Mutating a minibinder against a GIY-YIG domain-containing protein

A tryptophan sits on a helix of the target, a GIY-YIG domain-containing protein, with glutamines around it and a leucine-bearing loop nearby. An 87-residue minibinder is modelled against this patch.

Target sequence: MEEGWLYIVCNKRNGTLYLGVTSHLQQRIWQHREGLIEGFSKKYGCSRLVWTQHFSNLHDARQREWQMKKWKRAWKIELIEKDNPGWRDLWDDLNR

Starting binder: LPFSIKFWANQFAAFVKALRRAKNNPKRRKELLRKFLRAAKKVIREAKKKSARKIARKIAKEVKKAQKTGKLDEKKVLKLIKKLKKQ

Predicted starting complex, target first:
């Protein structure tokens, strides 16, 4: 089973949020930062990785994405701030 | 190099896809080609294997041609990317 990553990128603290799923987190975030992912996230400049969760199974990540897409914005913000109250860009942590 | 050769090969492929999507947007294509060339040059400077650097130089040459002509030879570049993945 292929592993998966659920993630949130944003354009600023408390800004526009984009929720996504990928089997290759480092590559996907690099592509966001380079403006290679067309659509909503590029339109609003969402390139700062502020939250992520690993799943051993990509299917489980997709199921969680489906659930979280229905969440109120406030619930996503609460989730981000629980583990990342400063809204730090987690990109450098991926590259260590 | 902080990322693997496979990582860079995948990003080069992503640039090719992005260029296809931008076929009717000359400003966007110019920006993508500049970024693509910058990524290829990073592999040329930092890859440990000579063969990977040689392949990246060939890719950079194709991207430079595309900067002048407006068109990337996708078939040639995709073949080079495939060779790079095997490094």
């Amino acid at each position: 089973m292929e592993e998966g990553w659920l993630y949130i990128v944003c354009n600023k603290r408390n800004g526009t949020l984009y929720l996504g799923v990928t089997s290759h987190l480092q590559q996907r975030i690099w592509q966001h930062r380079e403006g290679l992912i067309e659509g909503f996230s590029k339109k609003y400049g969402c390139s700062r990785l502020v939250w992520t969760q690993h799943f051993s199974n990509l299917h489980d990540a997709r199921q969680r994405e489906w659930q979280m897409k229905k969440w109120k914005r406030a619930w996503k913000i609460e989730l981000i701030e629980k583990d990342n109250p400063g809204w730090r860009d987690l990109w450098d942590d991926l590259n260590r | 190099l902080p990322f693997s050769i496979k990582f860079w090969a995948n990003q080069f492929a992503a640039f090719v896809k992005a260029l296809r999507r931008a076929k009717n947007n000359p400003k966007r294509r110019k920006e993508l080609l500049r970024k693509f060339l910058r990524a290829a040059k990073k592999v040329i400077r930092e890859a440990k294997k000579k063969s990977a650097r040689k392949i990246a130089r060939k890719i950079a040459k194709e991207v430079k041609k595309a900067q002048k002509t407006g068109k990337l030879d996708e078939k040639k570049v995709l073949k080079l990317i495939k060779k790079l993945k095997k490094q």

Every structure and effect on binding here is a computer prediction, and nothing is measured.

At the start, the binder's first helix lies against target Gln26, Gln27, Trp30, Gln31 and Leu36. Its opening loop reaches target Trp91 and Asn95, while its second helix meets target Glu34, Gly35 and Glu38. All mutations are in the binder. Each design is made from, and compared with, the working design, meaning the best so far.

Q: Binder Phe3, in the opening loop, rests against target Gln26, Trp91 and Asn95. Is Phe3Leu predicted to be deleterious to binding?

A: Yes, deleterious. Leu3 keeps only target Gln26, and binder Gln11 loses its hydrogen bond to target Gln27. In this pose, the smaller side chain seems unable to span the patch. The starting sequence remains the working design.

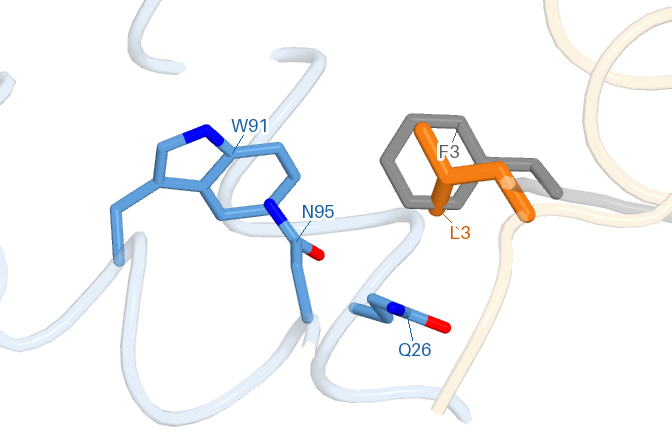
Phe3Leu beside target Gln26, Trp91 and Asn95, with the old side chain gray, the new one orange and target residues blue. Throughout, dashed lines are the polar contacts of just the one model drawn; only those that persist from model to model count as bonds in the text.

Q: Binder Arg21, in the first helix, touches target Glu38, while binder Arg38, in the second, has no stable contact. Would I regret ordering Arg21Leu+Arg38Pro?

A: Not really; predicted binding is about the same, and the pair is not kept. Leu21 still touches target Glu38, suggesting that this contact needs no positive charge, and Pro38 has no partner. Binder Ala14 gains contact with target Gln31, while binder Gln11 loses its hydrogen bond to target Gln27.

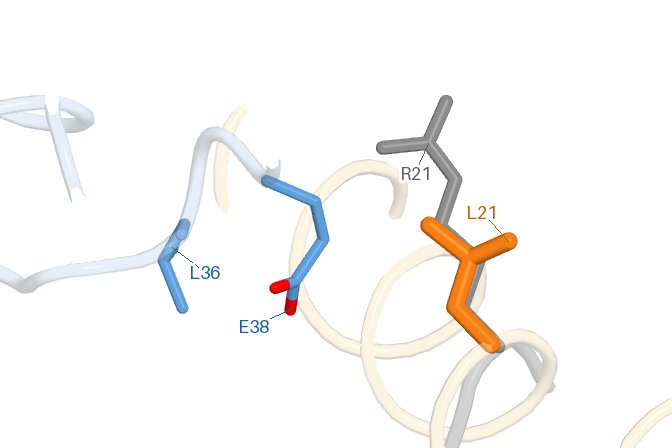
Arg21Leu with target Leu36 and Glu38.

Q: Binder Arg28, in the second helix, hydrogen-bonds to the target's Gly35 backbone and forms a salt bridge with its Glu38, close to its positively charged Lys42. Does Arg28Lys weaken or strengthen binding?

A: It greatly weakens predicted binding and is dropped. The binder can no longer be placed reliably. Lysine keeps the charge, so arginine's reach and branched hydrogen-bonding group may be what is missing.

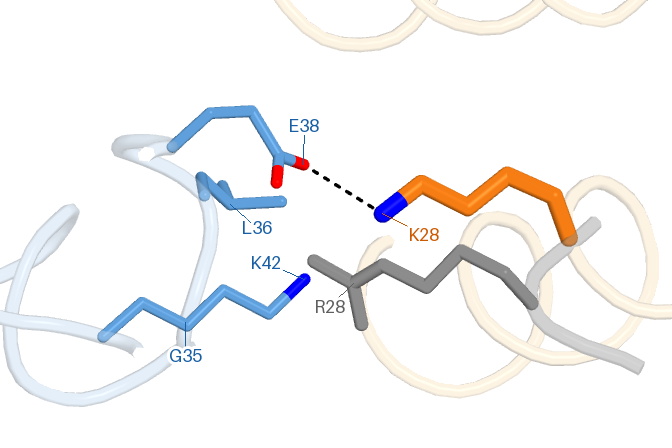
Arg28Lys with target Gly35, Leu36, Glu38 and Lys42.

Q: Binder Gln11, in the first helix, hydrogen-bonds to target Gln27 and Gln31 and lies against target Trp30. With Gln11Arg, is binding increased, decreased or unchanged?

A: Sharply decreased in the prediction, with no dependable arrangement of the complex. A longer, charged side chain may be hard to accommodate so close to the target helix. The mutation is discarded.

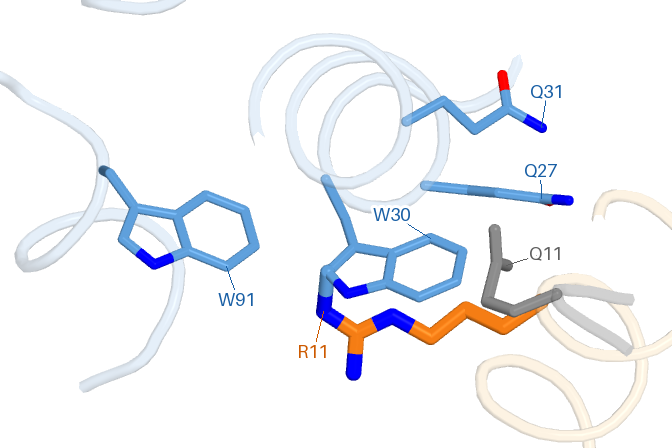
Gln11Arg with target Gln27, Trp30, Gln31 and Trp91.

Q: If we swap in Gln11His, replacing the same glutamine beside target Gln27, Trp30 and Gln31, does the binder hold on any differently?

A: Yes, it is predicted to lose much of its hold, and its placement becomes uncertain. A rigid ring may not fit where the flexible glutamine does. The working design stays.

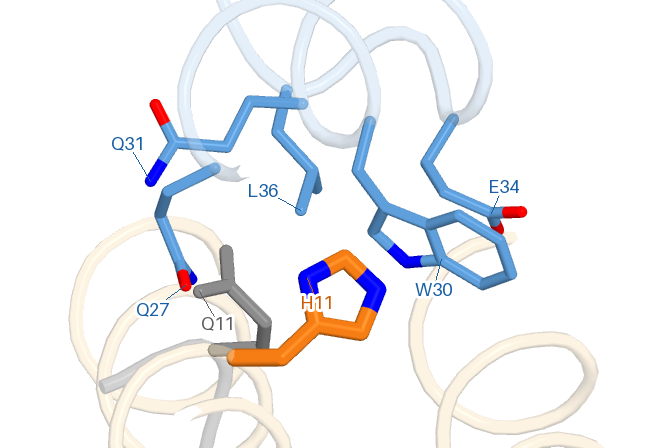
Gln11His with target Gln27, Trp30, Gln31, Glu34 and Leu36.

Q: Binder Phe3 contacts target Gln26, Trp91 and Asn95, and binder Asn10, in the first helix, touches and hydrogen-bonds to target Gln27. Is Phe3Asn+Asn10Ser deleterious to binding?

A: Yes, severely so in the model, which finds no convincing pose. Asparagine removes a hydrophobic ring and serine shortens a hydrogen-bonding side chain. Either could be responsible, and neither is kept.

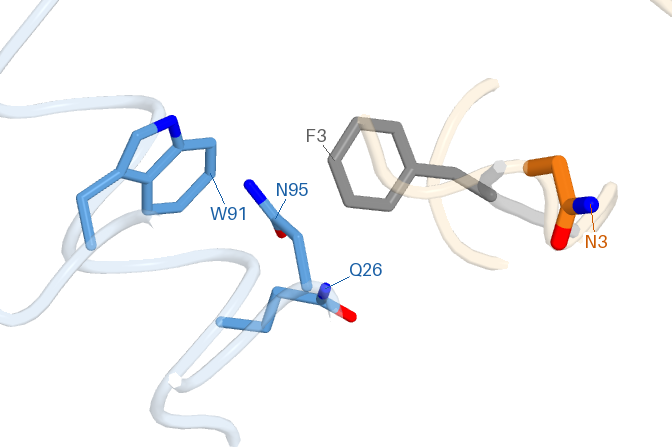
Phe3Asn with target Gln26, Trp91 and Asn95.

Q: Binder Lys6, in the first helix, makes no lasting contact with the target. Is Lys6Thr something I'd regret ordering?

A: Not really; computed binding is essentially unchanged. Thr6 has no partner either, which probably explains the indifference. Lysine stays.

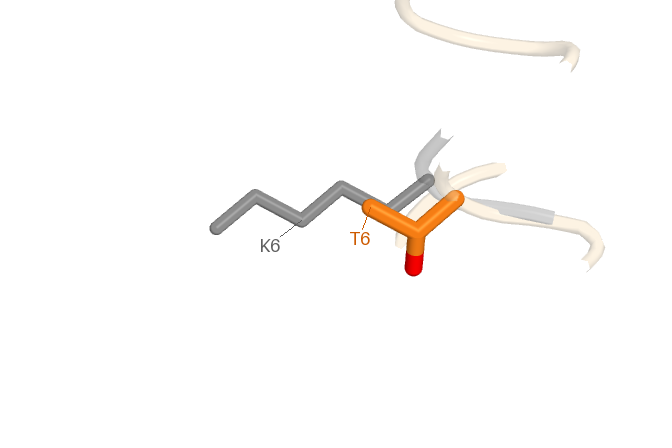
Lys6Thr, with no target residue close enough to draw.

Q: Binder Phe3 lies against target Gln26, Trp91 and Asn95, while binder Arg28 engages target Gly35 and Glu38 near Lys42. Does Phe3Tyr+Arg28Glu weaken or strengthen binding?

A: It weakens modelled binding and is set aside. Tyr3 touches only target Gln26. Glu28 forms a salt bridge with target Lys42, but gives up the backbone hydrogen bond and faces the like charge of target Glu38. Binder Gln11 also loses its bond to target Gln27. Both mutations could contribute to the decline.

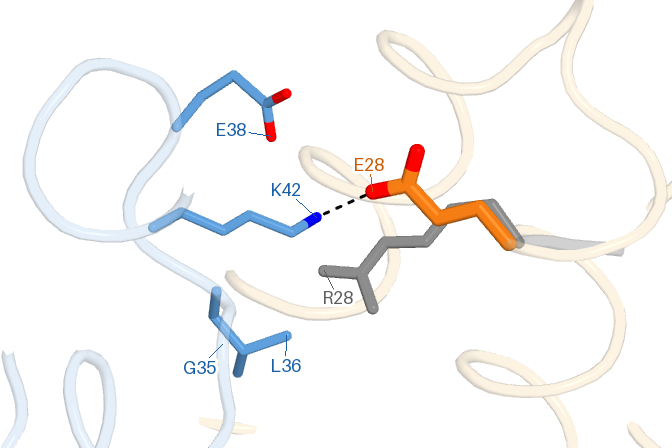
Arg28Glu with target Gly35, Leu36, Glu38 and Lys42.

Q: Gln11Gly removes the binder side chain that touches target Trp30 and hydrogen-bonds to target Gln27 and Gln31. Is binding increased, decreased or unchanged?

A: Increased, by prediction, and Gln11Gly enters the working design. Gly11 only grazes target Gln27 and Trp30, and binder Asn10 loses its hydrogen bond to target Gln27, so the contacts do not explain the gain. Given the arginine and histidine results, space may be tight here, with glutamine's hydrogen bonds failing to repay the cost of fitting it in.

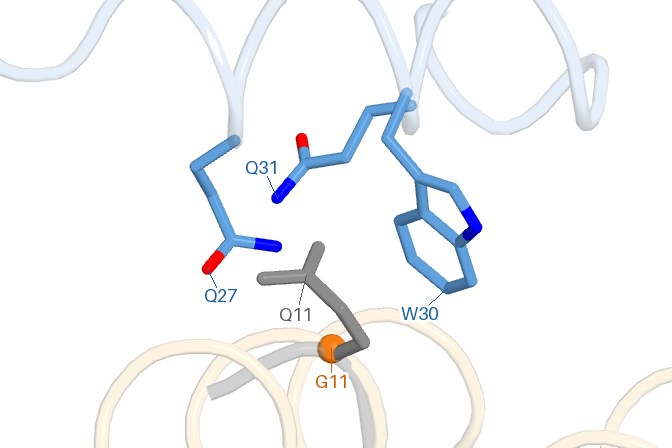
Gln11Gly with target Gln27, Trp30 and Gln31.

Q: Binder Phe15, in the first helix, sits against target Trp30 and Leu36. If we swap in Phe15Leu, does the binder hold on any differently?

A: Yes, it is predicted to hold on better, and Phe15Leu is carried forward. Leu15 keeps both partners. Binder Leu1 gains backbone hydrogen bonds to target Gln26 and Arg96, and binder Lys35 trades its bond to the backbone of target Glu34 for a salt bridge with that residue. A smaller hydrophobic side chain may let the whole binder settle more comfortably.

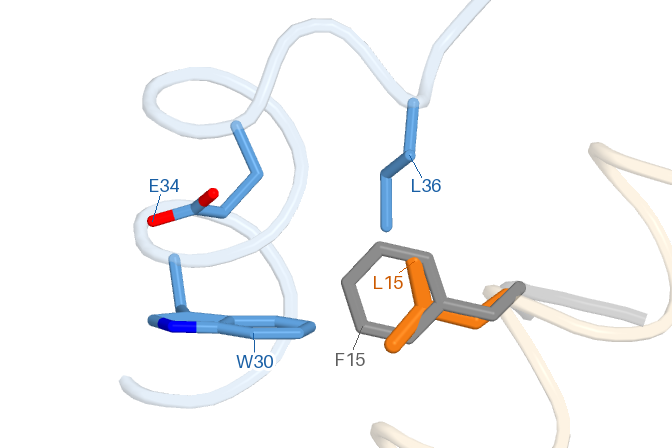
Phe15Leu with target Trp30, Glu34 and Leu36.

Q: Binder Pro26, in the second helix, has no regular partner on the target. Is Pro26Lys deleterious to binding?

A: No, it is predicted to be neutral and is not adopted. Lys26 finds no partner either, so this position appears to lie outside the interface.

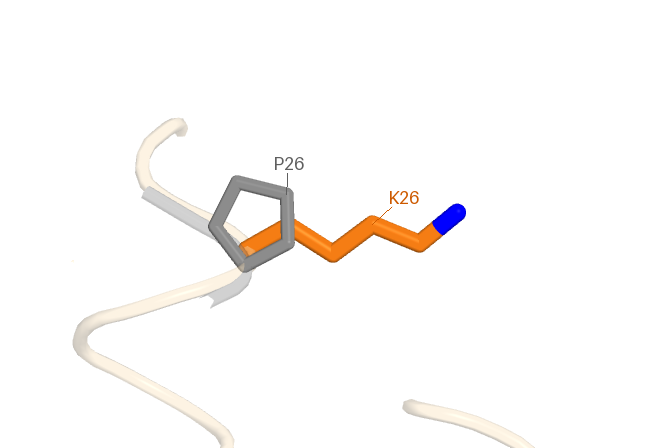
Pro26Lys, with no target residue near enough to show.

Q: Binder Lys17, in the first helix, has no persistent target contact. Would I regret ordering the charge reversal Lys17Glu?

A: Not really; expected binding is about level, and lysine stays. Glu17 does not engage the target, which may be why its charge matters little. A salt bridge from binder Arg28 to target Glu38, absent from the current working design, reappears without evident benefit.

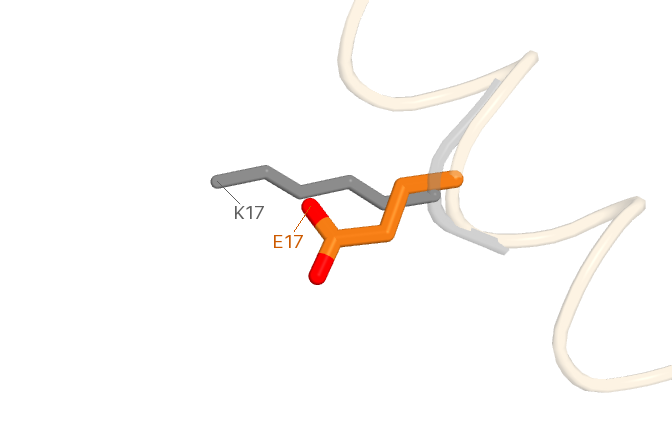
Lys17Glu, with no target residue within drawing range.

Q: Binder Phe3 touches target Gln26, Trp91 and Asn95, while binder Lys23, in the loop after the first helix, has no stable contact. Does Phe3Leu+Lys23Arg weaken or strengthen binding?

A: It weakens predicted binding and is dropped. Leu3 keeps target Gln26 and Asn95 but misses Trp91, and Arg23 remains unengaged. Binder Arg28 regains its salt bridge to target Glu38, and binder Lys35 its bond to the backbone of target Glu34. Losing the tryptophan contact may outweigh those gains.

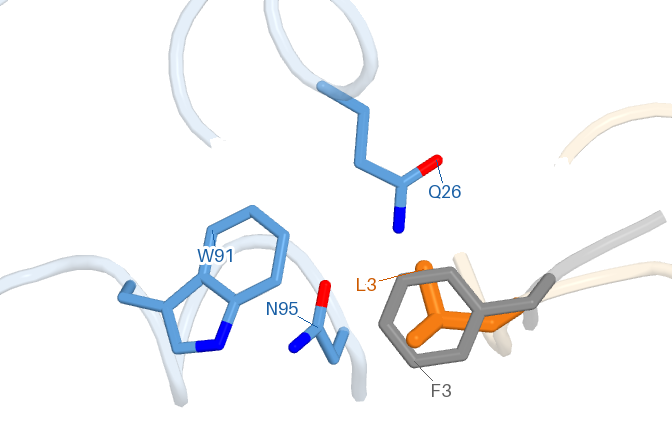
Phe3Leu with target Gln26, Trp91 and Asn95.

Q: Binder Phe7, in the first helix, nestles against target Gln26, Gln27 and Trp30. How would you classify binding after Phe7Leu: increased, decreased or unchanged?

A: Greatly decreased in the model, with no trustworthy placement of the binder. The broad aromatic ring probably covers this stretch of target helix in a way leucine cannot. Phenylalanine stays.

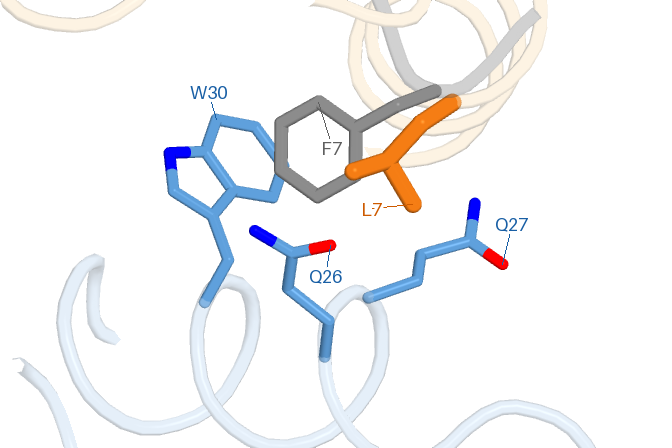
Phe7Leu with target Gln26, Gln27 and Trp30.

Q: Binder Phe3 touches target Gln26, Trp91 and Asn95, and binder Ala14, in the first helix, touches target Gln31. If we swap in Phe3Leu+Ala14Val, does the binder hold on any differently?

A: Yes, its predicted hold improves, and both mutations join the working design. This time Leu3 reaches target Trp91 along with Asn95, while Val14 rests on target Gln31. Binder Arg28 regains its salt bridge to target Glu38 and binder Lys35 its bond to the backbone of target Glu34, though binder Arg21 loses a hydrogen bond to the backbone of target Leu36. Valine may shift the fit so that leucine meets the tryptophan, but Ala14Val is not tested alone, so the credit belongs to the pair.

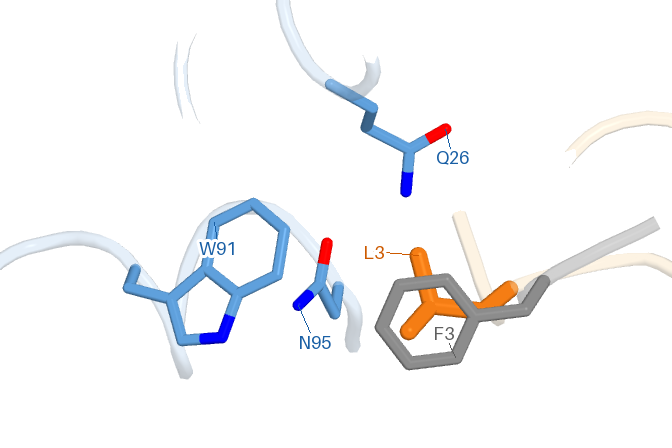
Phe3Leu beside target Gln26, Trp91 and Asn95.

Q: Binder Gly11 just brushes target Gln27 and Trp30. Is Gly11Glu deleterious to binding?

A: Yes, the predicted loss is large, and no reliable complex emerges. Glutamate restores roughly glutamine's bulk and adds a charge that is probably costly to bury in a tight space. Glycine stays.

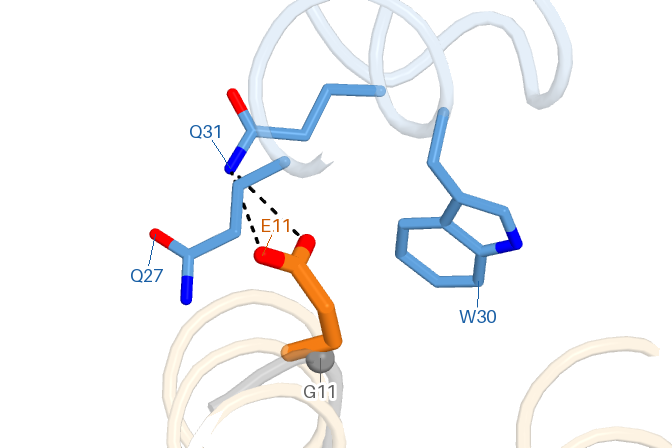
Gly11Glu with target Gln27, Trp30 and Gln31.

Q: Binder Pro2, in the opening loop, lightly touches target Gln26, Asn95 and Arg96, and binder Arg38 now forms a salt bridge with target Glu34. Would I regret ordering Pro2Arg+Arg38Lys?

A: Probably; predicted binding gets much worse, and the pair is discarded. Neither new residue holds a contact, and binder Leu1 loses its backbone hydrogen bond to target Gln26. The cause could be a floppier loop without proline, the missing salt bridge, or both.

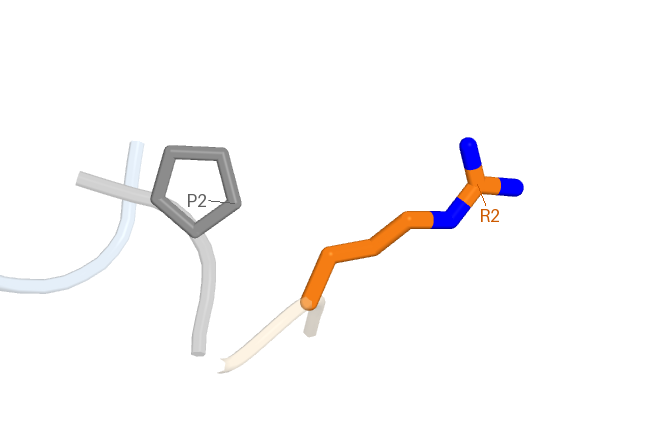
Pro2Arg, with the old binder laid onto the new pose and no target residue close enough to draw.

Q: Binder Leu3 rests on target Trp91 and Asn95. Does Leu3Thr weaken or strengthen binding?

A: It weakens computed binding and is not kept. Thr3 only skims target Gln26 and Asn95, and is probably too short and polar to cover the tryptophan.

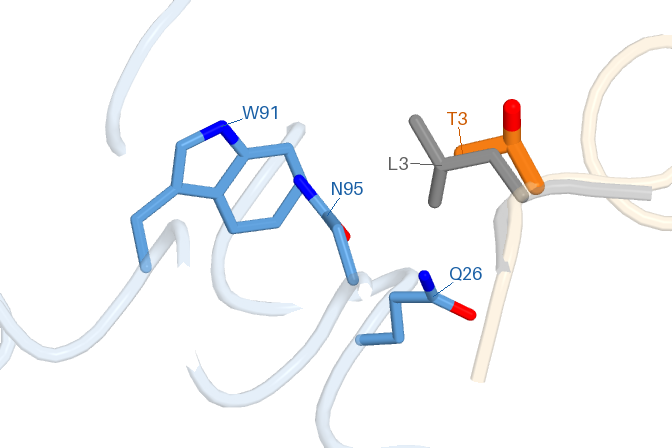
Leu3Thr with target Gln26, Trp91 and Asn95.

Q: Leu3Ser replaces the same binder leucine against target Trp91 and Asn95. Is binding increased, decreased or unchanged?

A: Heavily decreased in the prediction, so leucine stays. Ser3 makes no lasting contact. Binder Pro2 now meets target Trp91, but binder Leu1 loses its backbone pairing with target Leu94 and Arg96. Without a hydrophobic anchor, the loop appears to slip.

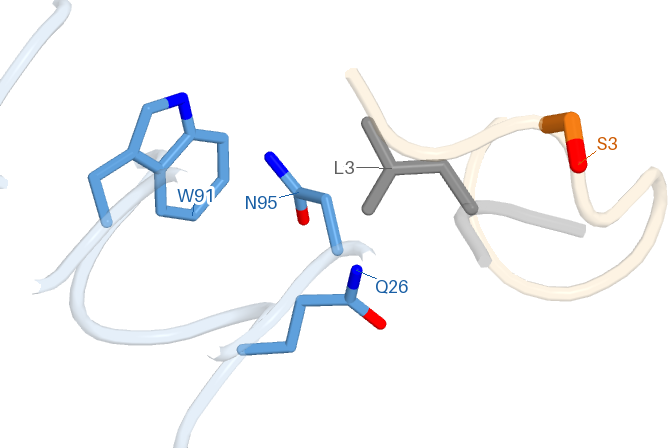
Leu3Ser with target Gln26, Trp91 and Asn95.

The best design overall carries Phe3Leu+Gln11Gly+Ala14Val+Phe15Leu. It is predicted to bind far better than the start, and its interface is modelled with confidence.

Final binder: LPLSIKFWANGFAVLVKALRRAKNNPKRRKELLRKFLRAAKKVIREAKKKSARKIARKIAKEVKKAQKTGKLDEKKVLKLIKKLKKQ

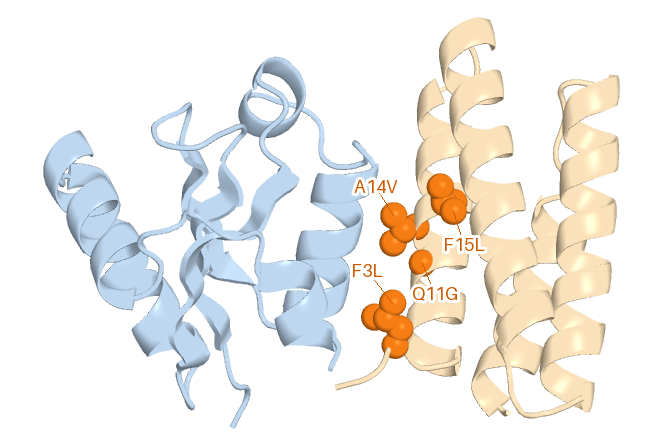
The final complex, with the target pale blue, the binder pale orange and side chains that differ from the start shown as orange spheres.

The predictions favor a close-fitting hydrophobic helix face around target Trp30, supplied by binder Phe7, Trp8 and Leu15. Phenylalanine is much preferred to leucine at binder position 7, whereas leucine is preferred at position 15, beside target Leu36. Position 11 does best as glycine, and arginine, histidine and glutamate are all to be avoided there. Binder Val14, against target Gln31, is favored in combination with Leu3.

In the binder's opening loop, the predictions favor a hydrophobic residue at position 3 that reaches target Trp91. Leucine appears in an improved design only when it makes that contact, and small polar residues fare poorly. The backbone of binder Leu1 adds hydrogen bonds to target Gln26, Leu94 and Arg96.

Along the second helix, the favored design meets the target's acidic residues with positive charges. Binder Arg28 engages target Gly35 and Glu38, where lysine is no substitute, and binder Lys35 and Arg38 pair with target Glu34. Binder Pro2 and Arg38 are best retained, since replacing them together is predicted to be very costly. The mutations tried at binder positions 6, 17 and 26, which lack stable contacts, leave predicted binding about the same.